The binder covers a face of a RelE/ParE family toxin from Myxococcota, a type II toxin-antitoxin protein. This surface joins an N-terminal strand to two helices, with hydrophobic side chains lying among many arginines.

Target sequence: MIVRFAPEARDAIREKRAWWENNRDKASSLFRDELREVVIKLRRAPREGQRYAVETGELVWRLLMPKTRTHVYYRIDAAGDVDVVTVWNAQGGTAPDFSP

The starting design is a 93-residue helical minibinder: DEELLRALLEAAKDPEELKEIVEEFLEENGASEDAREMAELLIEMVRRGRLRTLSQAKEAKENFLLMAEIAGEEDFAEALFEHVAERARERAR

Predicted complex (target, then binder):
């Protein structure tokens, strides 16, 4: 399985990682470490995530990073490879806009 | 860094040769388990990545570097890219 990151996802990941490094001195690597665990799971078993249906009827998947309270939103393509759409705060009851 | 992107495009033409180059690099450098996984990821990206343009090579490079950041293997990933680029220059001669 290949895991790819959309440009928006790469930006969001780097922003959240920087936030943890700058704002949680005793847990500065927690976001990176938890994301590493998610990536391993996505490479091995991407369909063990939660199915998340958007209003357009498109199927998007998500996995929770419980320590950093972040969802990883992703799609699975026809070859079985994973496209990470973005990372998003799991608190607050909002979801990303999946419009193109 | 157009030179590295062109090396990736050249590697995409012969992924099995890339595998040999990468395996030699790993043996010479005593790579960790995480480093070996990154090396295998590079080979797989080249096999599946459909790398035909500089734009596609740039996306593949950016994804690979982010994966390396996540794994804590940034220095290894940069060294591997330089090794691949060097071998591509040698073949172009």
């Amino acid at each position: 399985m290949i895991v790819r990151f959309a440009p928006e996802a790469r930006d969001a990941i780097r922003e959240k990682r920087a936030w943890w490094e700058n704002n949680r001195d005793k847990a500065s690597s927690l976001f990176r470490d938890e994301l590493r665990e998610v990536v391993i799971k996505l490479r091995r078993a991407p369909r063990e995530g939660q199915r998340y249906a958007v209003e357009t009827g498109e199927l998007v998947w998500r996995l929770l990073m419980p320590k950093t309270r972040t969802h990883v939103y992703y799609r699975i393509d026809a070859a079985g490879d994973v496209d990470v759409v973005t990372v998003w705060n799991a608190q607050g009851g909002t979801a990303p806009d999946f419009s193109p | 860094d157009e030179e590295l992107l062109r090396a990736l495009l050249e590697a995409a033409k012969d992924p099995e040769e890339l595998k040999e180059i990468v395996e030699e690099f790993l043996e010479e450098n005593g790579a960790s388990e995480d480093a070996r996984e990154m090396a295998e990821l590079l080979i797989e990206m080249v096999r599946r990545g459909r790398l035909r343009t500089l734009s596609q090579a740039k996306e593949a490079k950016e994804n690979f570097l982010l994966m390396a950041e996540i794994a804590g293997e940034e220095d290894f990933a940069e060294a591997l890219f330089e090794h691949v680029a060097e071998r591509a220059r040698e073949r172009a001669r």

Every structure and binding outcome here is computed, not measured. Replacements are always in the binder, and each variant is compared with the working design, the best one so far.

## Variant 1: D34A and E69R

Binder D34 forms a salt bridge with target R36, and E69 with target R14 and R17. Predicted affinity for the D34A/E69R variant drops sharply. A34 makes no lasting contact, and R69 rests against target R17, positive beside positive. Lost charge pairing and added repulsion probably share the blame.

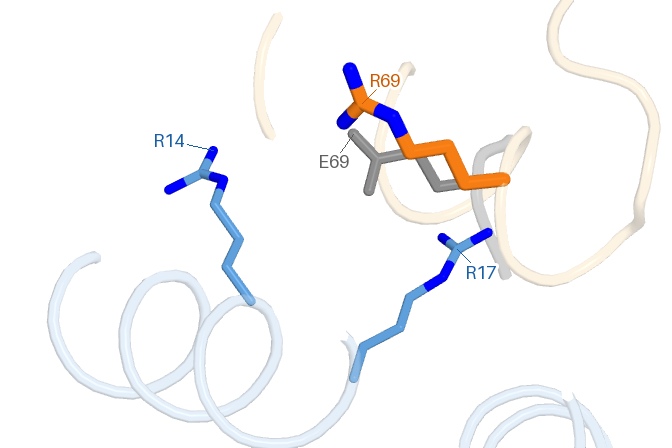
E69R beside target R14 and R17, with the old side chain gray, the new one orange and target residues blue. In every panel, a dashed line is a polar contact in that particular model; the text follows the consensus of the predictions, so the two can differ.

## Variant 2: L66G and A71Q

Binder L66 nestles among target F5, R10, I13 and R14, while A71 grazes target R36. With L66G and A71Q in place, the target is predicted to be engaged far less well. No reliable binding arrangement emerges. Glycine plausibly empties a central contact and loosens the helix, although A71Q may contribute.

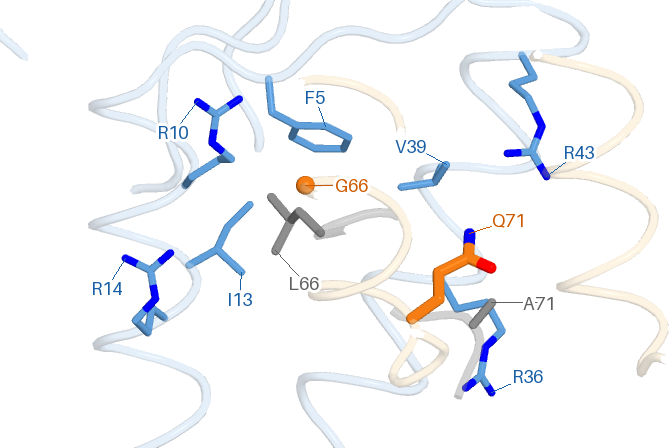
L66G and A71Q with target F5, R10, I13, R14 and R36.

## Variant 3: L66K and E69R

These replacements remove the same leucine and the glutamate paired with target R14 and R17. Modelled binding is far down on the working design. The binder's placement is again uncertain, but two new positive charges would probably suit this partly hydrophobic, arginine-lined patch poorly.

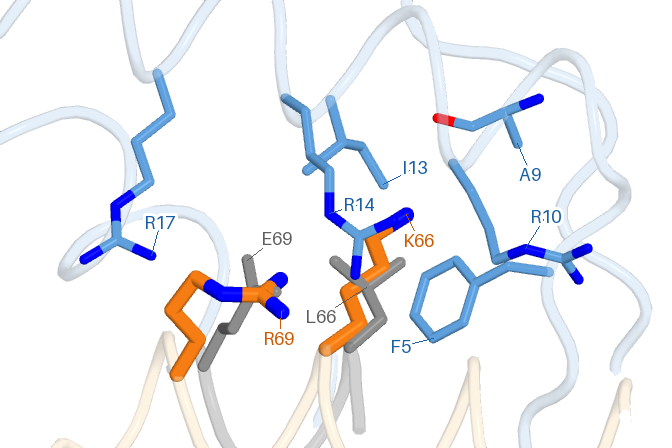
L66K and E69R laid onto the working design's pose, near target F5, R10, I13, R14 and R17.

## Variant 4: E62I and L66I

Binder E62 lies against target R10, one turn from L66 and its cluster of partners. Together, E62I and L66I are a major setback for predicted binding. I62 still touches target R10, but I66 keeps only F5 and R10, and binder R50 comes near the like-charged target R4. Isoleucine branches close to the backbone, which may deny it leucine's reach toward target I13 and R14.

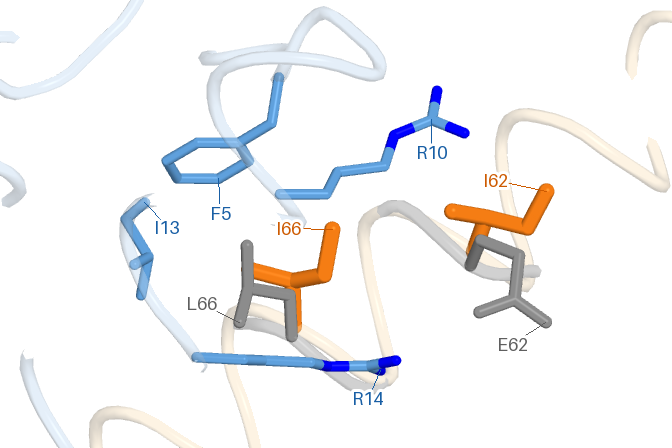
E62I and L66I with target F5, R10, I13 and R14.

## Variant 5: E59L and N63Y

Binder E59 pairs with target R10. N63 touches target R4 and F5 and hydrogen-bonds to the F5 backbone. If the binder undergoes E59L and N63Y, the complex is expected to form far less readily. The model settles on no dependable arrangement. Leucine cannot keep the salt bridge, and tyrosine may be too large to sit against the strand.

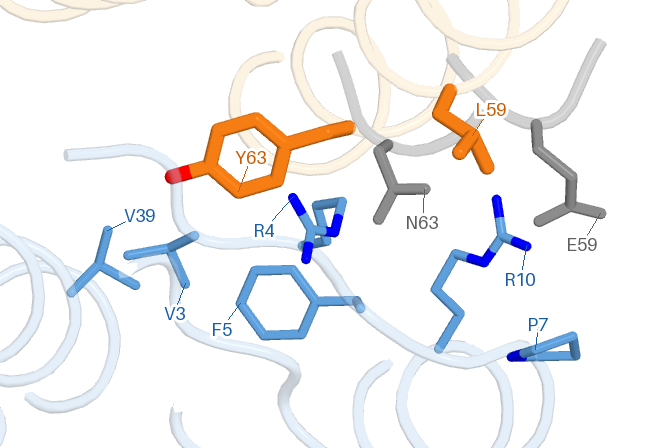
E59L and N63Y with target R4, F5 and R10.

## Variant 6: M67F and I70V

Binder M67 contacts target F5 and V39, and I70 contacts target F5, L35 and R36. When M67F and I70V are applied, predicted binding weakens. F67 adds target V3 to its partners, while the shorter V70 loses F5. The rigid ring may fit less well than methionine, or valine may leave a gap.

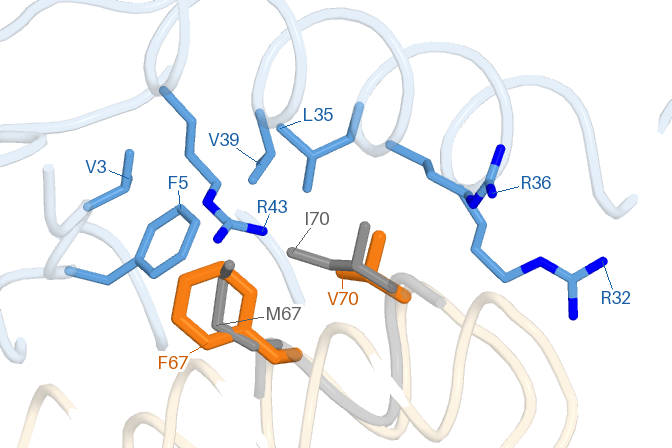
M67F and I70V with target V3, F5, L35, R36 and V39.

## Variant 7: M45F and N63S

Binder M45 only brushes target I2, while N63 sits against target R4 and F5, bonded to the latter's backbone. Predicted affinity for the M45F/N63S variant goes up, and it becomes the working design.

F45 rests on target I2. S63 keeps the R4 contact and the hydrogen bond with a smaller side chain. Binder E44 and R48 gain hydrogen bonds to the backbones of target M1 and A79, respectively, and R48 also touches M1, although I70 loses target F5. A snugger fit along the strand is plausible, but neither replacement can be credited alone.

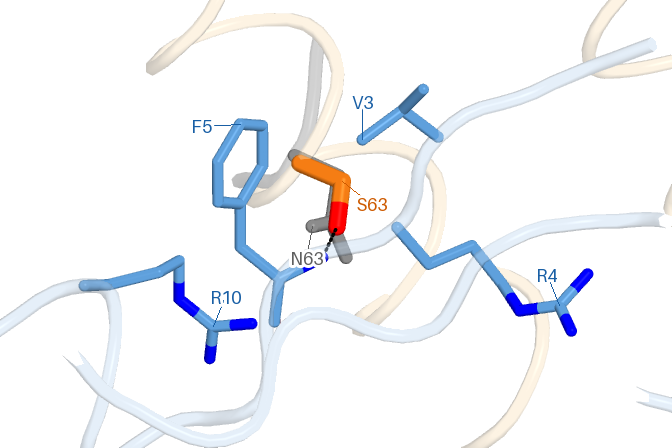
N63S with target V3, R4, F5 and R10.

## Variant 8: L41W and E62F

Binder L41 hardly reaches target R43, and E62 lies against target R10. With L41W and E62F in place, the target is engaged far less well in the model. W41 contacts target I2 and hydrogen-bonds to the V3 backbone, while F62 spreads over target F5, A6, P7 and R10. Salt bridges form with target R36 and R43, but binder E59 loses R10, S63 loses R4 and R48 loses M1. The large rings may buy contacts by displacing better ones.

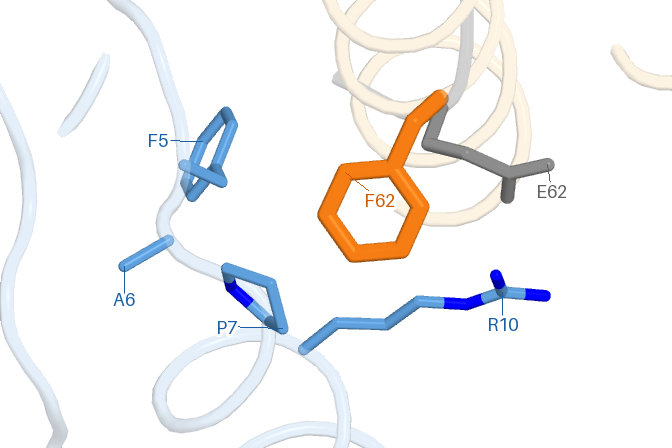
E62F with target F5, A6, P7 and R10.

## Variant 9: L41I and E44A

Binder L41 skims target R43. E44 pairs with that arginine, touches target I2 and hydrogen-bonds to the M1 backbone. L41I and E44A on the binder bring predicted binding up, and both are carried forward.

I41 settles against target R43, while A44 just brushes I2. Binder E37 takes over the salt bridge to R43, and D34 regains its bridge to target R36. Improved packing and rearranged charge pairs seem to outweigh the contacts given up with E44.

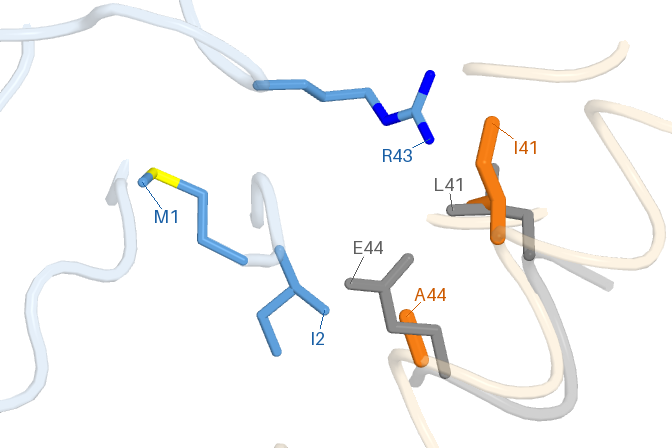
L41I and E44A with target M1, I2 and R43.

## Variant 10: A71Y and H83Y

Binder A71 grazes target R36, and H83 has no stable partner on the target. Introduced together, A71Y and H83Y are neutral for predicted binding, so neither is kept. Y71 hydrogen-bonds to target R43, while Y83 stays unengaged. Packing on target V3 and V39 increases, but binder S63 loses target R4, so gains and losses may cancel.

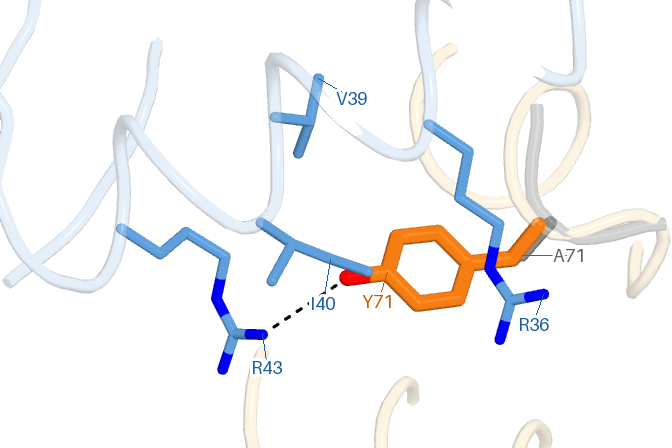
A71Y with target R36, V39, I40 and R43.

## Variant 11: R48F and E69D

Binder R48 covers target M1 and I2, hydrogen-bonds to the A79 backbone and pairs with D81. Binder E69 pairs with target R14, and its backbone bonds to R17. With R48F and E69D, the complex is predicted to form less readily. F48 retains only target I2, D69 pairs with R17 instead of R14, and binder L66 also loses R14. A ring cannot supply arginine's polar contacts, and aspartate may be too short.

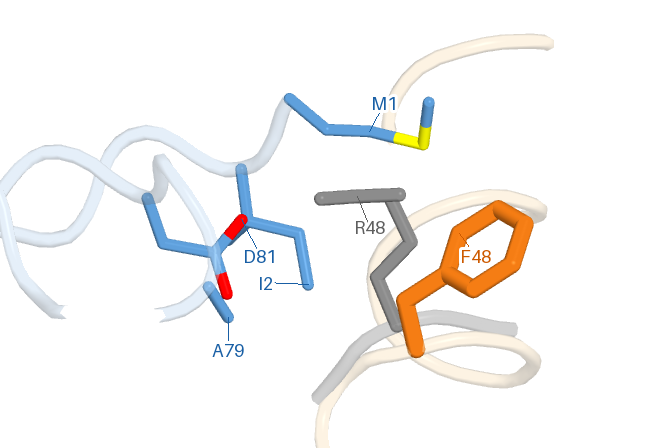
R48F with target M1, I2, A79 and D81.

## Variant 12: L66Y and A71E

Binder L66 sits among target F5, R10, I13 and R14, and A71 is at the edge of target R36. When L66Y and A71E are applied, the modelled association weakens greatly. Y66 keeps the same partners, and E71 gains a salt bridge with R36, though binder E62 and S63 lose target R10 and R4. The contacts explain little of so large a drop, but tyrosine may crowd the site.

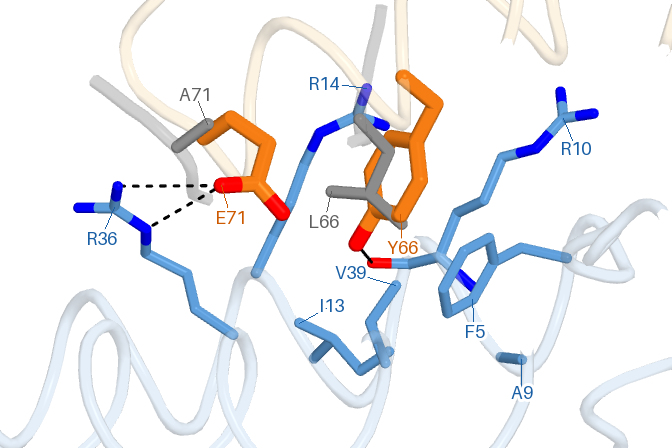
L66Y and A71E with target F5, R10, I13, R14 and R36.

## Variant 13: G49L and A71Y

Binder G49 and A71 make only glancing contact with target I2 and R36, respectively. Predicted affinity for the G49L/A71Y variant stays about the same, and the working design stands. L49 lies against target I2 and R4, and Y71 again bonds to target R43. These extra contacts bring no evident gain.

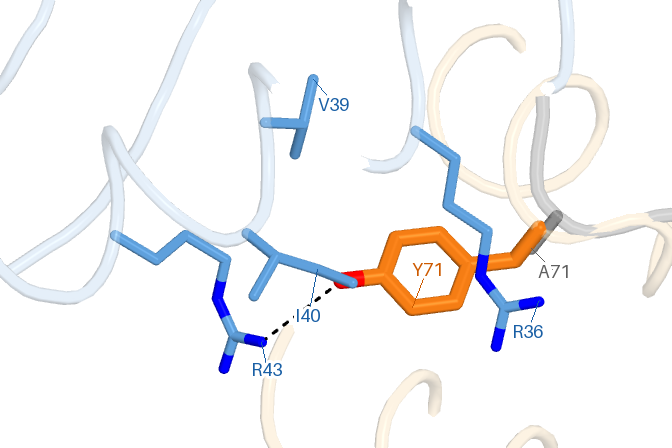
A71Y beside target R36, V39, I40 and R43.

## Variant 14: E73Q and D75E

Neither binder E73 nor D75 holds a lasting contact with the target. With E73Q and D75E in place, predicted engagement is about as good as before, and neither is adopted. The new side chains are also unengaged, which probably explains the indifference.

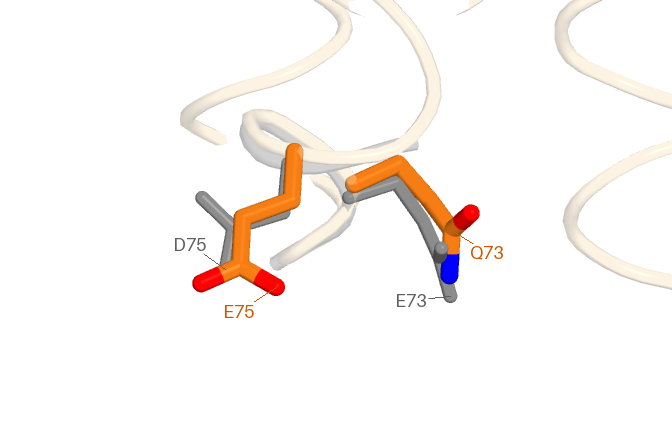
E73Q and D75E, with no target residue near enough to draw.

## Variant 15: R52A and A71Y

Binder R52 sits in a loop without a regular target partner, while A71 skims target R36. R52A and A71Y leave modelled binding essentially flat and are set aside. A52 stays unengaged, and Y71 now leans on target R36. Tyrosine's shifting partners suggest a tolerant rim position.

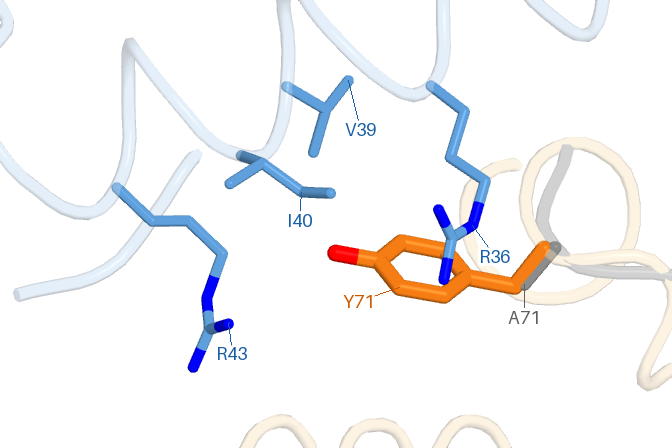
A71Y near target R36, V39, I40 and R43.

## Variant 16: E37D and I70E

Binder E37 pairs with target R43, and I70 rests on target L35 and R36. Introduced into this binder, E37D and I70E are a severe setback for predicted binding. D37 loses the salt bridge, probably for lack of reach. E70 pairs with target R17 and touches R32 and L35, but a charge beside that leucine may cost more than the new pairing returns.

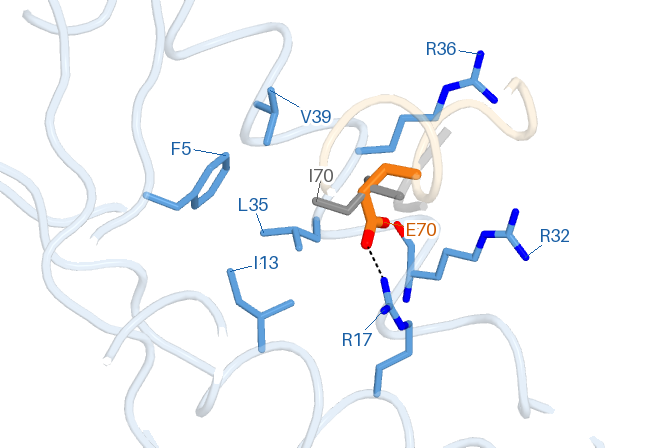
I70E with target R17, R32, L35 and R36.

## The resulting design

The best design is variant 9, carrying L41I, E44A, M45F and N63S. Its predicted binding is far better than the starting design's, and its interface is modelled with confidence.

Final sequence: DEELLRALLEAAKDPEELKEIVEEFLEENGASEDAREMAEILIAFVRRGRLRTLSQAKEAKESFLLMAEIAGEEDFAEALFEHVAERARERAR

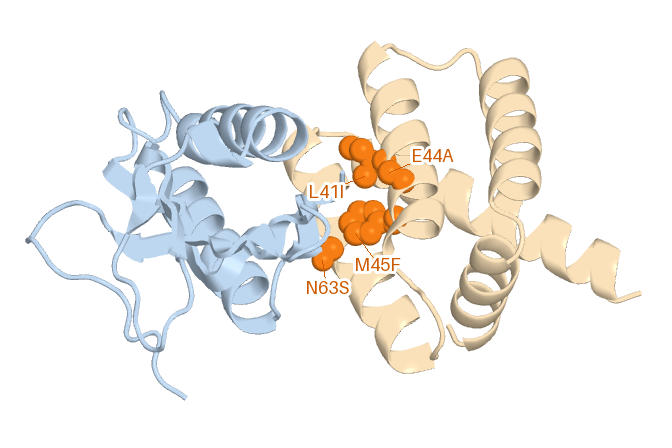
The whole final complex, with the target pale blue, the binder pale orange and side chains that differ from the start as orange spheres.

## What this target wants

The predictions favor a hydrophobic center ringed by complementary charges, though paired replacements make each position's role an inference. Binder L66 fills the patch formed by target F5, R10, I13 and R14, flanked by M67 on F5 and I70 on L35 and R36. Along the target's strand, the preferred design has an aromatic F45 on I2, a small polar S63 bonded to the F5 backbone, and R48 reaching across to A79 and D81.

Around that center, the favored binder offers acids to the target's arginines: D34 to R36, E37 to R43, E59 and E62 to R10, and E69 to R14. Binder I41 adds packing against R43, with a small alanine nearby at 44.

The predictions argue against giving up leucine at 66, putting positive charge at 69, shortening the glutamates at 37 and 69, or placing an acid at 70. Large rings at 41, 48, 62, 63 and 67 also appear only in poorer variants. Positions 49, 52, 73, 75 and 83 seem tolerant, as does 71 of tyrosine, but the changes tried there offer no predicted gain.